Substitutions in a nanobody directed at an archaeal PIN domain-containing protein

The target was a PIN domain-containing protein from Archaea, and the binder was a nanobody, numbered sequentially along the chain shown.

Target sequence: MPAVDTEALFAFNPKDSKHEQVIELLKRQSDVIAPDTALLEFQIVVRNRRRKATEVRKAMLALREALARYEVKEASTLTSSVLVHQCELEEEYELSYFDSLVAASALALDQKIISDDEAFDRIPDLERVPLSKS

Starting nanobody: DVQLVESGGGLVQPGGSLRLSCAASESLSKYFAMAWYRQGPGEQRELVAVIIIDGTANYADSVKGRFTISRDNAKNMVYLLMSNLRPEDTAVYYCNRGWRGPWGQGTQVTVSS

Computed backbone of the complex, before any changes:
């Protein structure tokens, strides 16, 4: 049940530079999960690039189709307990708000995160699975 | 770091039940998540179940509906109730707060007729 971060969600787009890597990883990883916290950050990033809700909606529809195509399930992890833990991770490991939020989701799921962001390595209880082979 | 000691493993017939216990050396209320992992012969260690401090639990698909994780923060215990055991559940079972360890000795579960 490894969780994808927001970068991995963007890689489901065929035009993304990491697309081939994420698709190859999905052939080897079973039960990959898109947590609601990563889905939220995905929309926030798209919203910052676009001014109109109709354009954001198109991006969210494309993501939903990609999740279905690759059989990536969604998980609801956004609870008050996860939010409290997000604050602790942010303070203790000097993570950004959304990195700590997605990490708290992953810790509640499989304690694994699919990401090339090495900041997640600061969390001893979390396993990072890189998109790239390195 | 917390010291974790697993117990309760043994030999059981298919369809049988076992309850694994994990004793912690310090208060579990410090830890957001506690988990059970297992490693079968010649296999990688894999997640079995996770429980967070509010009692919310998540399970590997292979054990859903058969296993139940619980935690007793007052007693510093984590449990794994295993029901309807199958030969493929044969493994060393480990309790941990996270993937990186340290790992204890584990407790052997063997499901065989």

All structures here were modelled, and every effect on binding reported below comes from a computed interface score rather than an experiment.

The first variant combined p.Asn58Lys, in CDR2, with p.Arg100Lys, in CDR3. In the starting nanobody, the Asn58 side chain hydrogen-bonded to the backbone of target Ala108, and Arg100 packed against target Pro124. The double variant was predicted to bind more strongly than the starting design, and it became the incumbent. Lys58 now hydrogen-bonded to the backbone of Ser76 and lay against Leu109, while Lys100 hydrogen-bonded to the backbone of Pro124 and Leu126. The binder's Trp99 also exchanged a hydrogen bond with Glu127 for contacts with Asp110. Long, polar lysine side chains probably suited the exposed backbone groups, though the two substitutions cannot be separated.

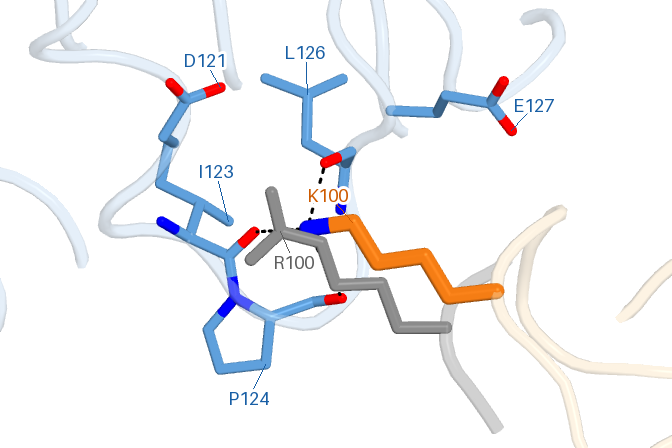
Close-up of p.Arg100Lys, with the old side chain in gray, the new one in orange and target residues Asp121, Ile123, Pro124, Leu126 and Glu127 in blue. In every panel, a dashed line is a polar contact in that particular model; the text goes by what most predictions agree on, which may be fewer bonds.

The next variant carried p.Phe32Leu, in CDR1, and p.Tyr59Phe, in CDR2. Phe32 packed on target Val82, His85, Leu107 and Ala108; Tyr59 made only slight contact with Met1. Together, applied to this binder, the substitutions were predicted to yield a far looser binder, and the incumbent stood. The variant could not be placed reliably on the target, so its contacts are unknown. Leucine is smaller than phenylalanine and lacks its aromatic ring, which may have left the hydrophobic patch poorly filled.

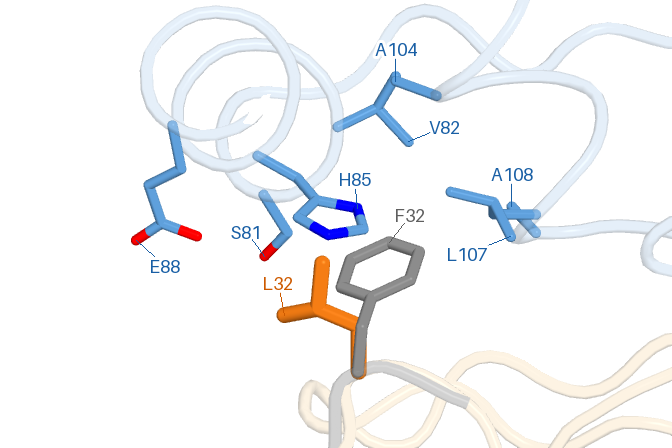
Close-up of p.Phe32Leu, laid onto the earlier design's pose, near target residues Val82, His85, Leu107 and Ala108.

Phe32 was then replaced again, by p.Phe32Gln, alongside p.Val50Met in CDR2. Val50 packed on target Ala108 and Leu109. With both substitutions in place, the incumbent was expected to be much the better binder, and it was kept. Once more the modelled position was too uncertain to read contacts from. A polar glutamine is a likely mismatch for the largely hydrophobic surroundings of residue 32, but the methionine may have contributed.

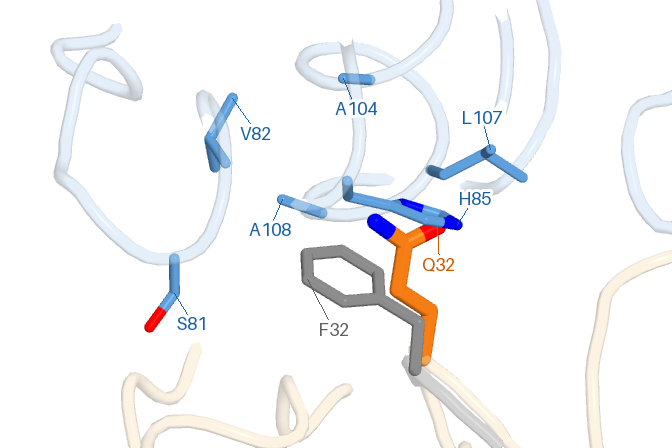
Close-up of p.Phe32Gln, laid onto the earlier design's pose, near target residues Val82, His85, Leu107 and Ala108.

A single substitution followed in CDR3, p.Trp99Arg. Trp99 hydrogen-bonded to both the side chain and the backbone of target Asp110, and also packed on Gln111, Lys112 and Glu127. This variant was predicted to show stronger binding than the incumbent, and it took its place. Arg99 kept the hydrogen bond to the backbone of Asp110, added a salt bridge with that residue's side chain, and retained the packing on its neighbors. Positive charge beside an acidic aspartate plausibly explains the gain, despite the nearby like charge of Lys112.

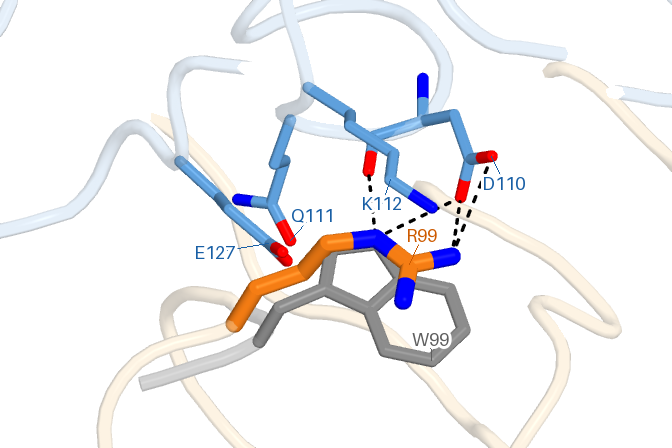
Close-up of p.Trp99Arg with target residues Asp110, Gln111, Lys112 and Glu127.

Two positions already altered or tested were changed next, by p.Val50Leu and p.Lys100Arg. Val50 still packed on Ala108 and Leu109; Lys100 hydrogen-bonded to the backbone of Ile123 and Leu126 and packed on Pro124. The pair was predicted to yield a tighter binder of the target, and both substitutions were carried forward. Leu50 packed on Ala108 and Gln111, while the Arg100 side chain hydrogen-bonded to the backbone of Asp121, Ile123, Pro124 and Leu126. Arginine, with its larger polar group, may have served this stretch of backbone better than lysine, although the contribution of Leu50 is not isolated.

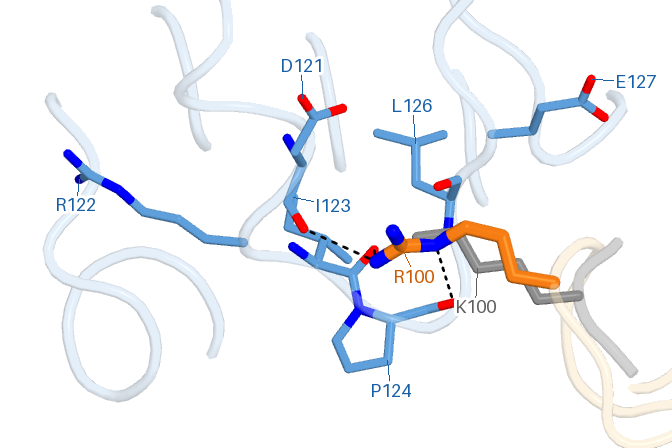
Close-up of p.Lys100Arg with target residues Asp121, Ile123, Pro124, Leu126 and Glu127.

The following variant restored the original residue at one position, through p.Lys58Asn, and added p.Gly101Thr in CDR3. Lys58 by then only packed on target Leu109, and Gly101 had no steady contact with the target. With these substitutions, the incumbent was predicted to be outperformed, and the variant replaced it. The Asn58 side chain hydrogen-bonded to the backbone of Leu109 while still packing on that residue, and Thr101 came only lightly into contact with Pro124 and Asp125. The recovered polar contact at position 58 is a reasonable explanation, but threonine's share is unknown.

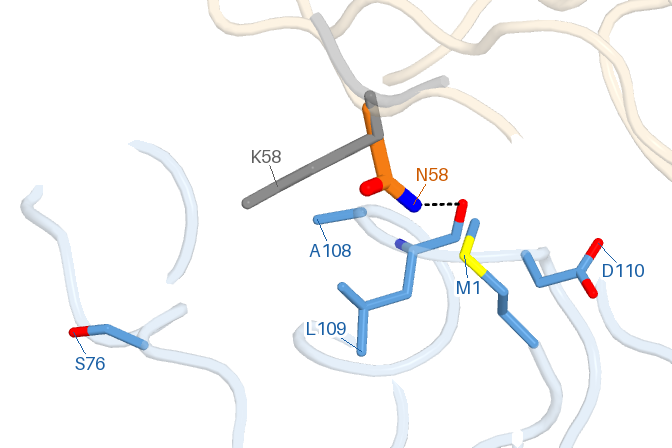
Close-up of p.Lys58Asn with target residues Met1, Ser76, Ala108, Leu109 and Asp110.

Next came p.Tyr59Trp with p.Gly98Ile, the latter in CDR3. Tyr59 grazed target Met1, and Gly98 lay lightly against Gln111 and Asp125. The double variant was predicted to show far weaker binding than the incumbent, which was retained. No dependable arrangement emerged from the model. Both new side chains are bulkier, and isoleucine in particular may not have fitted where glycine had lain close to the target.

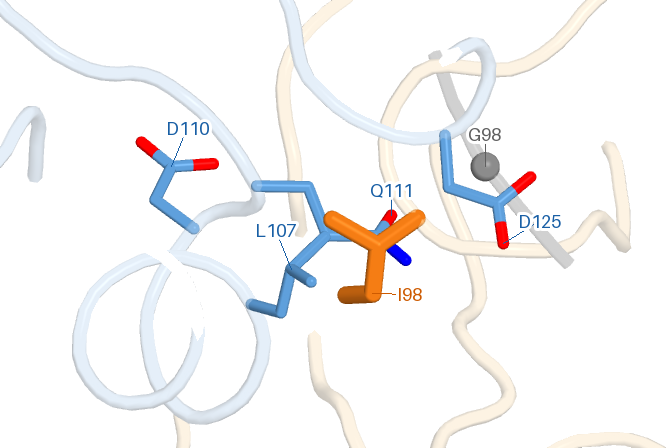
Close-up of p.Gly98Ile, laid onto the earlier design's pose, near target residues Leu107, Asp110, Gln111 and Asp125.

In CDR2, p.Asp54Leu was tested alone. Asp54 hydrogen-bonded to target Ser81 and packed on it. Applied to this binder, the substitution was predicted to yield a looser binder, and it was not adopted. Leu54 made only slight contact with Ser81. New packing of Phe32 on Ser81 and of Arg100 on Asp121 did not compensate. Leucine cannot replace the side-chain hydrogen bond to serine, which probably accounts for the loss.

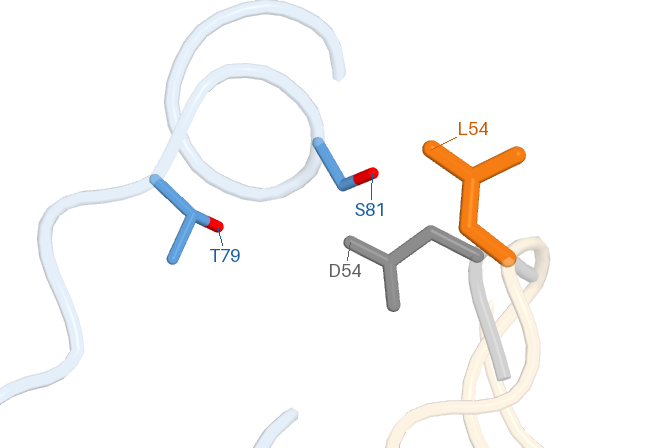
Close-up of p.Asp54Leu with target residues Thr79 and Ser81.

Two histidines were then introduced together, p.Ile52His in CDR2 and p.Arg97His in CDR3. Ile52 packed on target Ala108; Arg97 formed a salt bridge with Asp125, and its backbone hydrogen-bonded to Gln111. Against this variant, the incumbent was predicted to be by far the better binder, and it was kept. His52 packed on Ser81 and Ala108, and His97 kept the backbone bond to Gln111 but had only a hydrogen bond to Asp125. Phe32 also lost its packing on Leu107. Weaker positive charge opposite Asp125 is one likely cause, though the change at position 52 could be another.

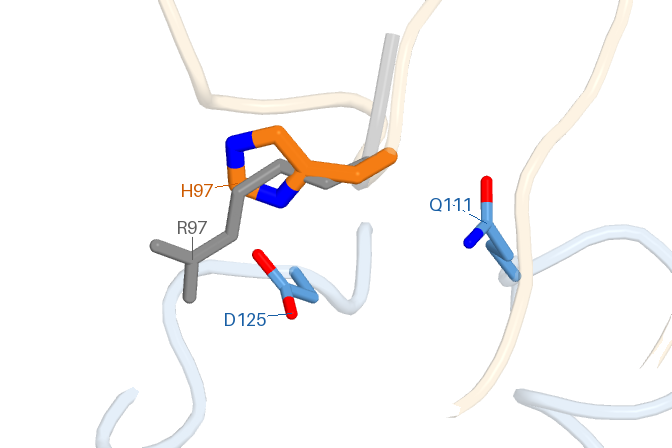
Close-up of p.Arg97His with target residues Gln111 and Asp125.

The next variant paired p.Leu50Lys with p.Tyr59Phe. Leu50 packed on target Ala108 and Gln111, and Tyr59 touched Met1 only lightly. It was predicted to show far weaker binding than the incumbent, which remained in place. The new contacts could not be resolved. A charged lysine probably fits poorly where leucine had packed on alanine, but Tyr59 had changed as well.

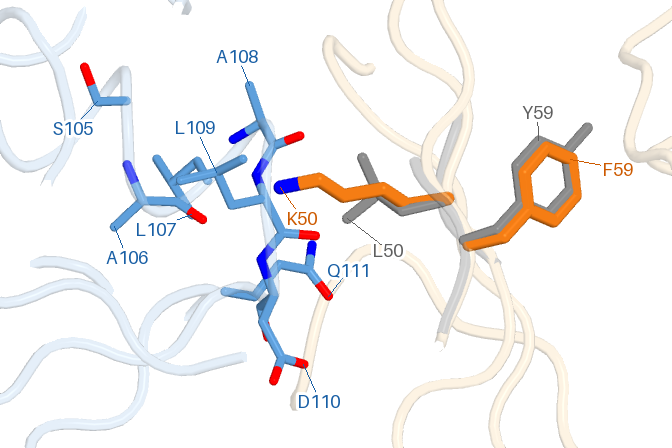
Close-up of p.Leu50Lys and p.Tyr59Phe, laid onto the earlier design's pose, near target residues Leu107, Ala108, Leu109 and Gln111.

Position 50 was altered again by p.Leu50Tyr, together with p.Asn58Gly. The latter removed a side chain that hydrogen-bonded to the backbone of Leu109 and packed on that residue. These substitutions were predicted to yield a much looser binder of the target, and neither was retained. The model offered no trustworthy placement. Glycine has no side chain to replace the contacts of Asn58, while tyrosine may have been too large at position 50; the two effects cannot be told apart.

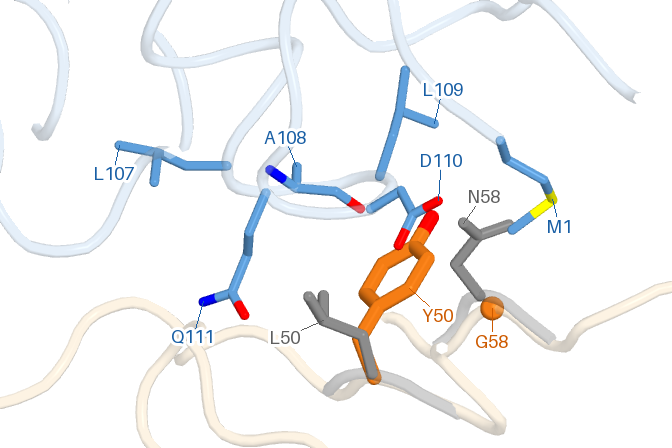
Close-up of p.Leu50Tyr and p.Asn58Gly, laid onto the earlier design's pose, near target residues Met1, Ala108, Leu109 and Gln111.

A single CDR1 substitution, p.Lys30Arg, came next. Lys30 had no steady contact with the target. The incumbent was predicted to be matched, not surpassed, and it stayed unchanged. Arg30 likewise made no steady contact, although Asn58 now packed on Met1. Exchanging one positively charged residue for another away from the interface would be expected to matter little.

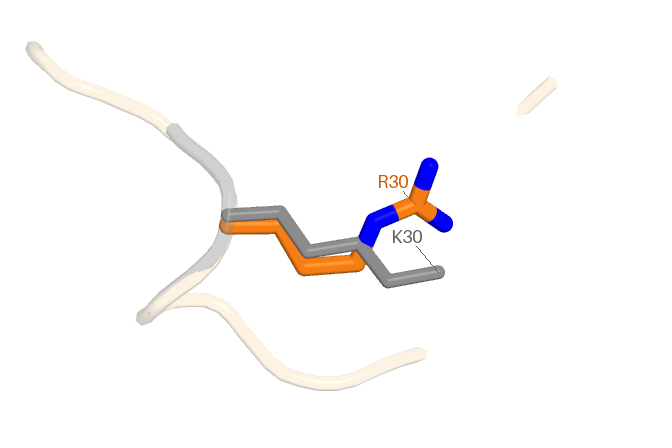
Close-up of p.Lys30Arg, with no target residue close enough to be drawn.

The variant after that joined p.Ala33Glu, in CDR1, to p.Gly98Ala. Ala33 made slight contact with target Leu107 and Gln111, and Gly98 with Gln111 and Asp125. It was predicted to show far weaker binding than the incumbent and was set aside. Its pose was too uncertain to interpret. Glutamate brings both bulk and negative charge to a spot that held a small, nonpolar side chain, a plausible source of trouble, but the alanine may also have interfered.

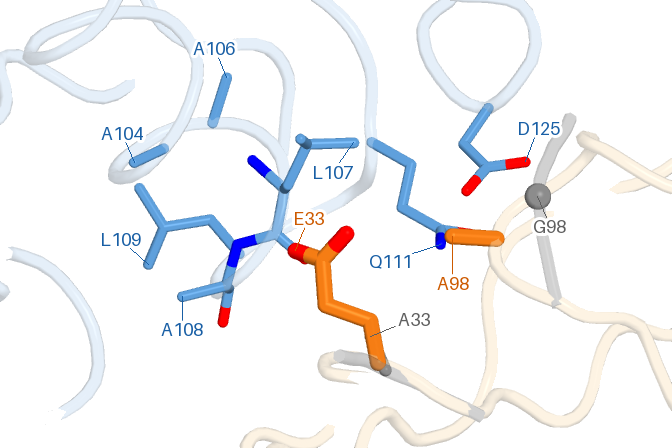
Close-up of p.Ala33Glu and p.Gly98Ala, laid onto the earlier design's pose, near target residues Leu107, Ala108, Gln111 and Asp125.

Two heavily engaged residues were then replaced at once, by p.Phe32Arg and p.Arg100Gly. Phe32 packed on Val82, His85, Leu107 and Ala108. The Arg100 side chain hydrogen-bonded to the backbone of Asp121, Ile123 and Leu126, its backbone bonded to that of Pro124, and it packed on Pro124 and Glu127. The pair was predicted to yield a far looser binder, so the incumbent was kept. No reliable contacts could be assigned. The variant lost an aromatic side chain at one site and a long, charged one at the other, and either loss could be responsible.

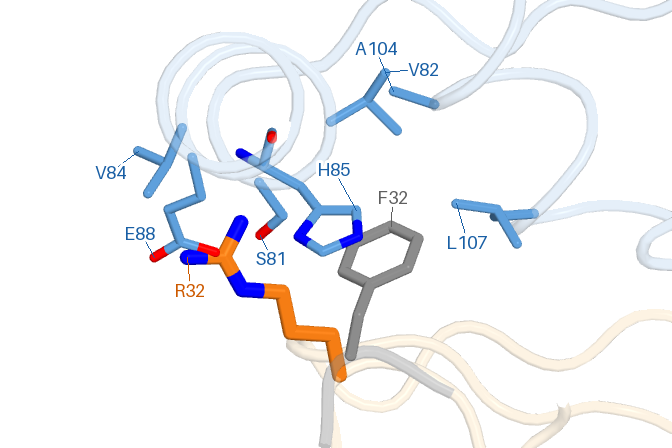
Close-up of p.Phe32Arg, laid onto the earlier design's pose, near target residues Val82, His85, Glu88 and Leu107.

The last variant combined p.Gly98Asp with p.Thr101Tyr. Gly98 lay lightly against Gln111 and Asp125, and Thr101 against Pro124 and Asp125. Here too the incumbent was predicted to be much the better binder, and it was not displaced. The model again failed to settle on a pose. An aspartate near target Asp125 would place like charges together, a possible reason, though the bulk of Tyr101 may also have counted.

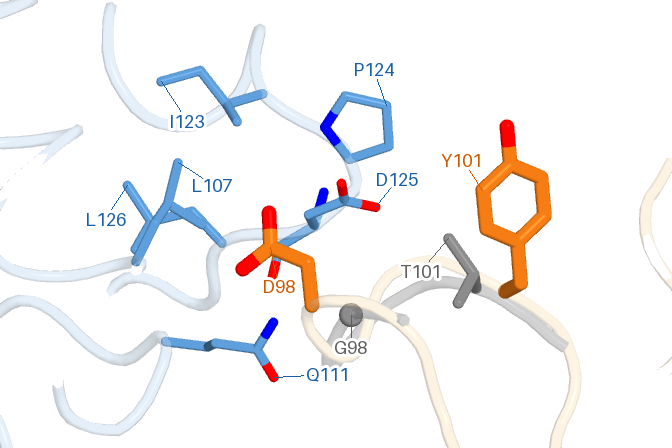
Close-up of p.Gly98Asp and p.Thr101Tyr, laid onto the earlier design's pose, near target residues Gln111, Pro124, Asp125 and Leu126.

The best design was therefore the variant formed by p.Lys58Asn and p.Gly101Thr, predicted to bind far more strongly than the starting nanobody. Positions 58 and 100 had returned to their original residues, leaving p.Val50Leu, p.Trp99Arg and p.Gly101Thr as the net changes.

Final nanobody: DVQLVESGGGLVQPGGSLRLSCAASESLSKYFAMAWYRQGPGEQRELVALIIIDGTANYADSVKGRFTISRDNAKNMVYLLMSNLRPEDTAVYYCNRGRRTPWGQGTQVTVSS

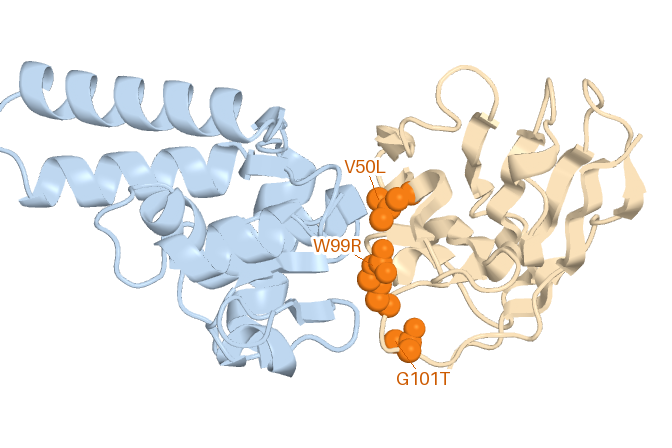
The whole final complex, with the target in pale blue, the binder in pale orange and the side chains that differ from the start, at positions 50, 99 and 101, as orange spheres.

The predictions favor a binder that matches a hydrophobic patch and an acidic edge on this target. At position 32, they favor phenylalanine against Val82, His85, Leu107 and Ala108; leucine, glutamine and arginine all fared far worse, though always with a second substitution. Position 50 appears to want a modest aliphatic side chain: valine and leucine were tolerated, while variants containing methionine, lysine or tyrosine did poorly. Ile52 is best kept, with the caution that it was tested only alongside Arg97.

The clearest lessons come from single substitutions. Arginine was favored over tryptophan at position 99, beside Asp110, and aspartate over leucine at position 54, beside Ser81. Position 97 probably benefits from arginine's full charge opposite Asp125. Position 100 suits a long, positively charged side chain that can reach the backbone around Pro124; both lysine and arginine appeared in improved variants. At position 58, asparagine and lysine each served in some context, whereas glycine accompanied a large loss.

Bulk or negative charge is best avoided at Ala33. Gly98 is best left alone, since isoleucine, alanine and aspartate all appeared in much weaker variants, and so is Tyr59, although no substitution at these three positions was tested by itself. Lys30, away from the interface, offers little to gain from a switch to arginine.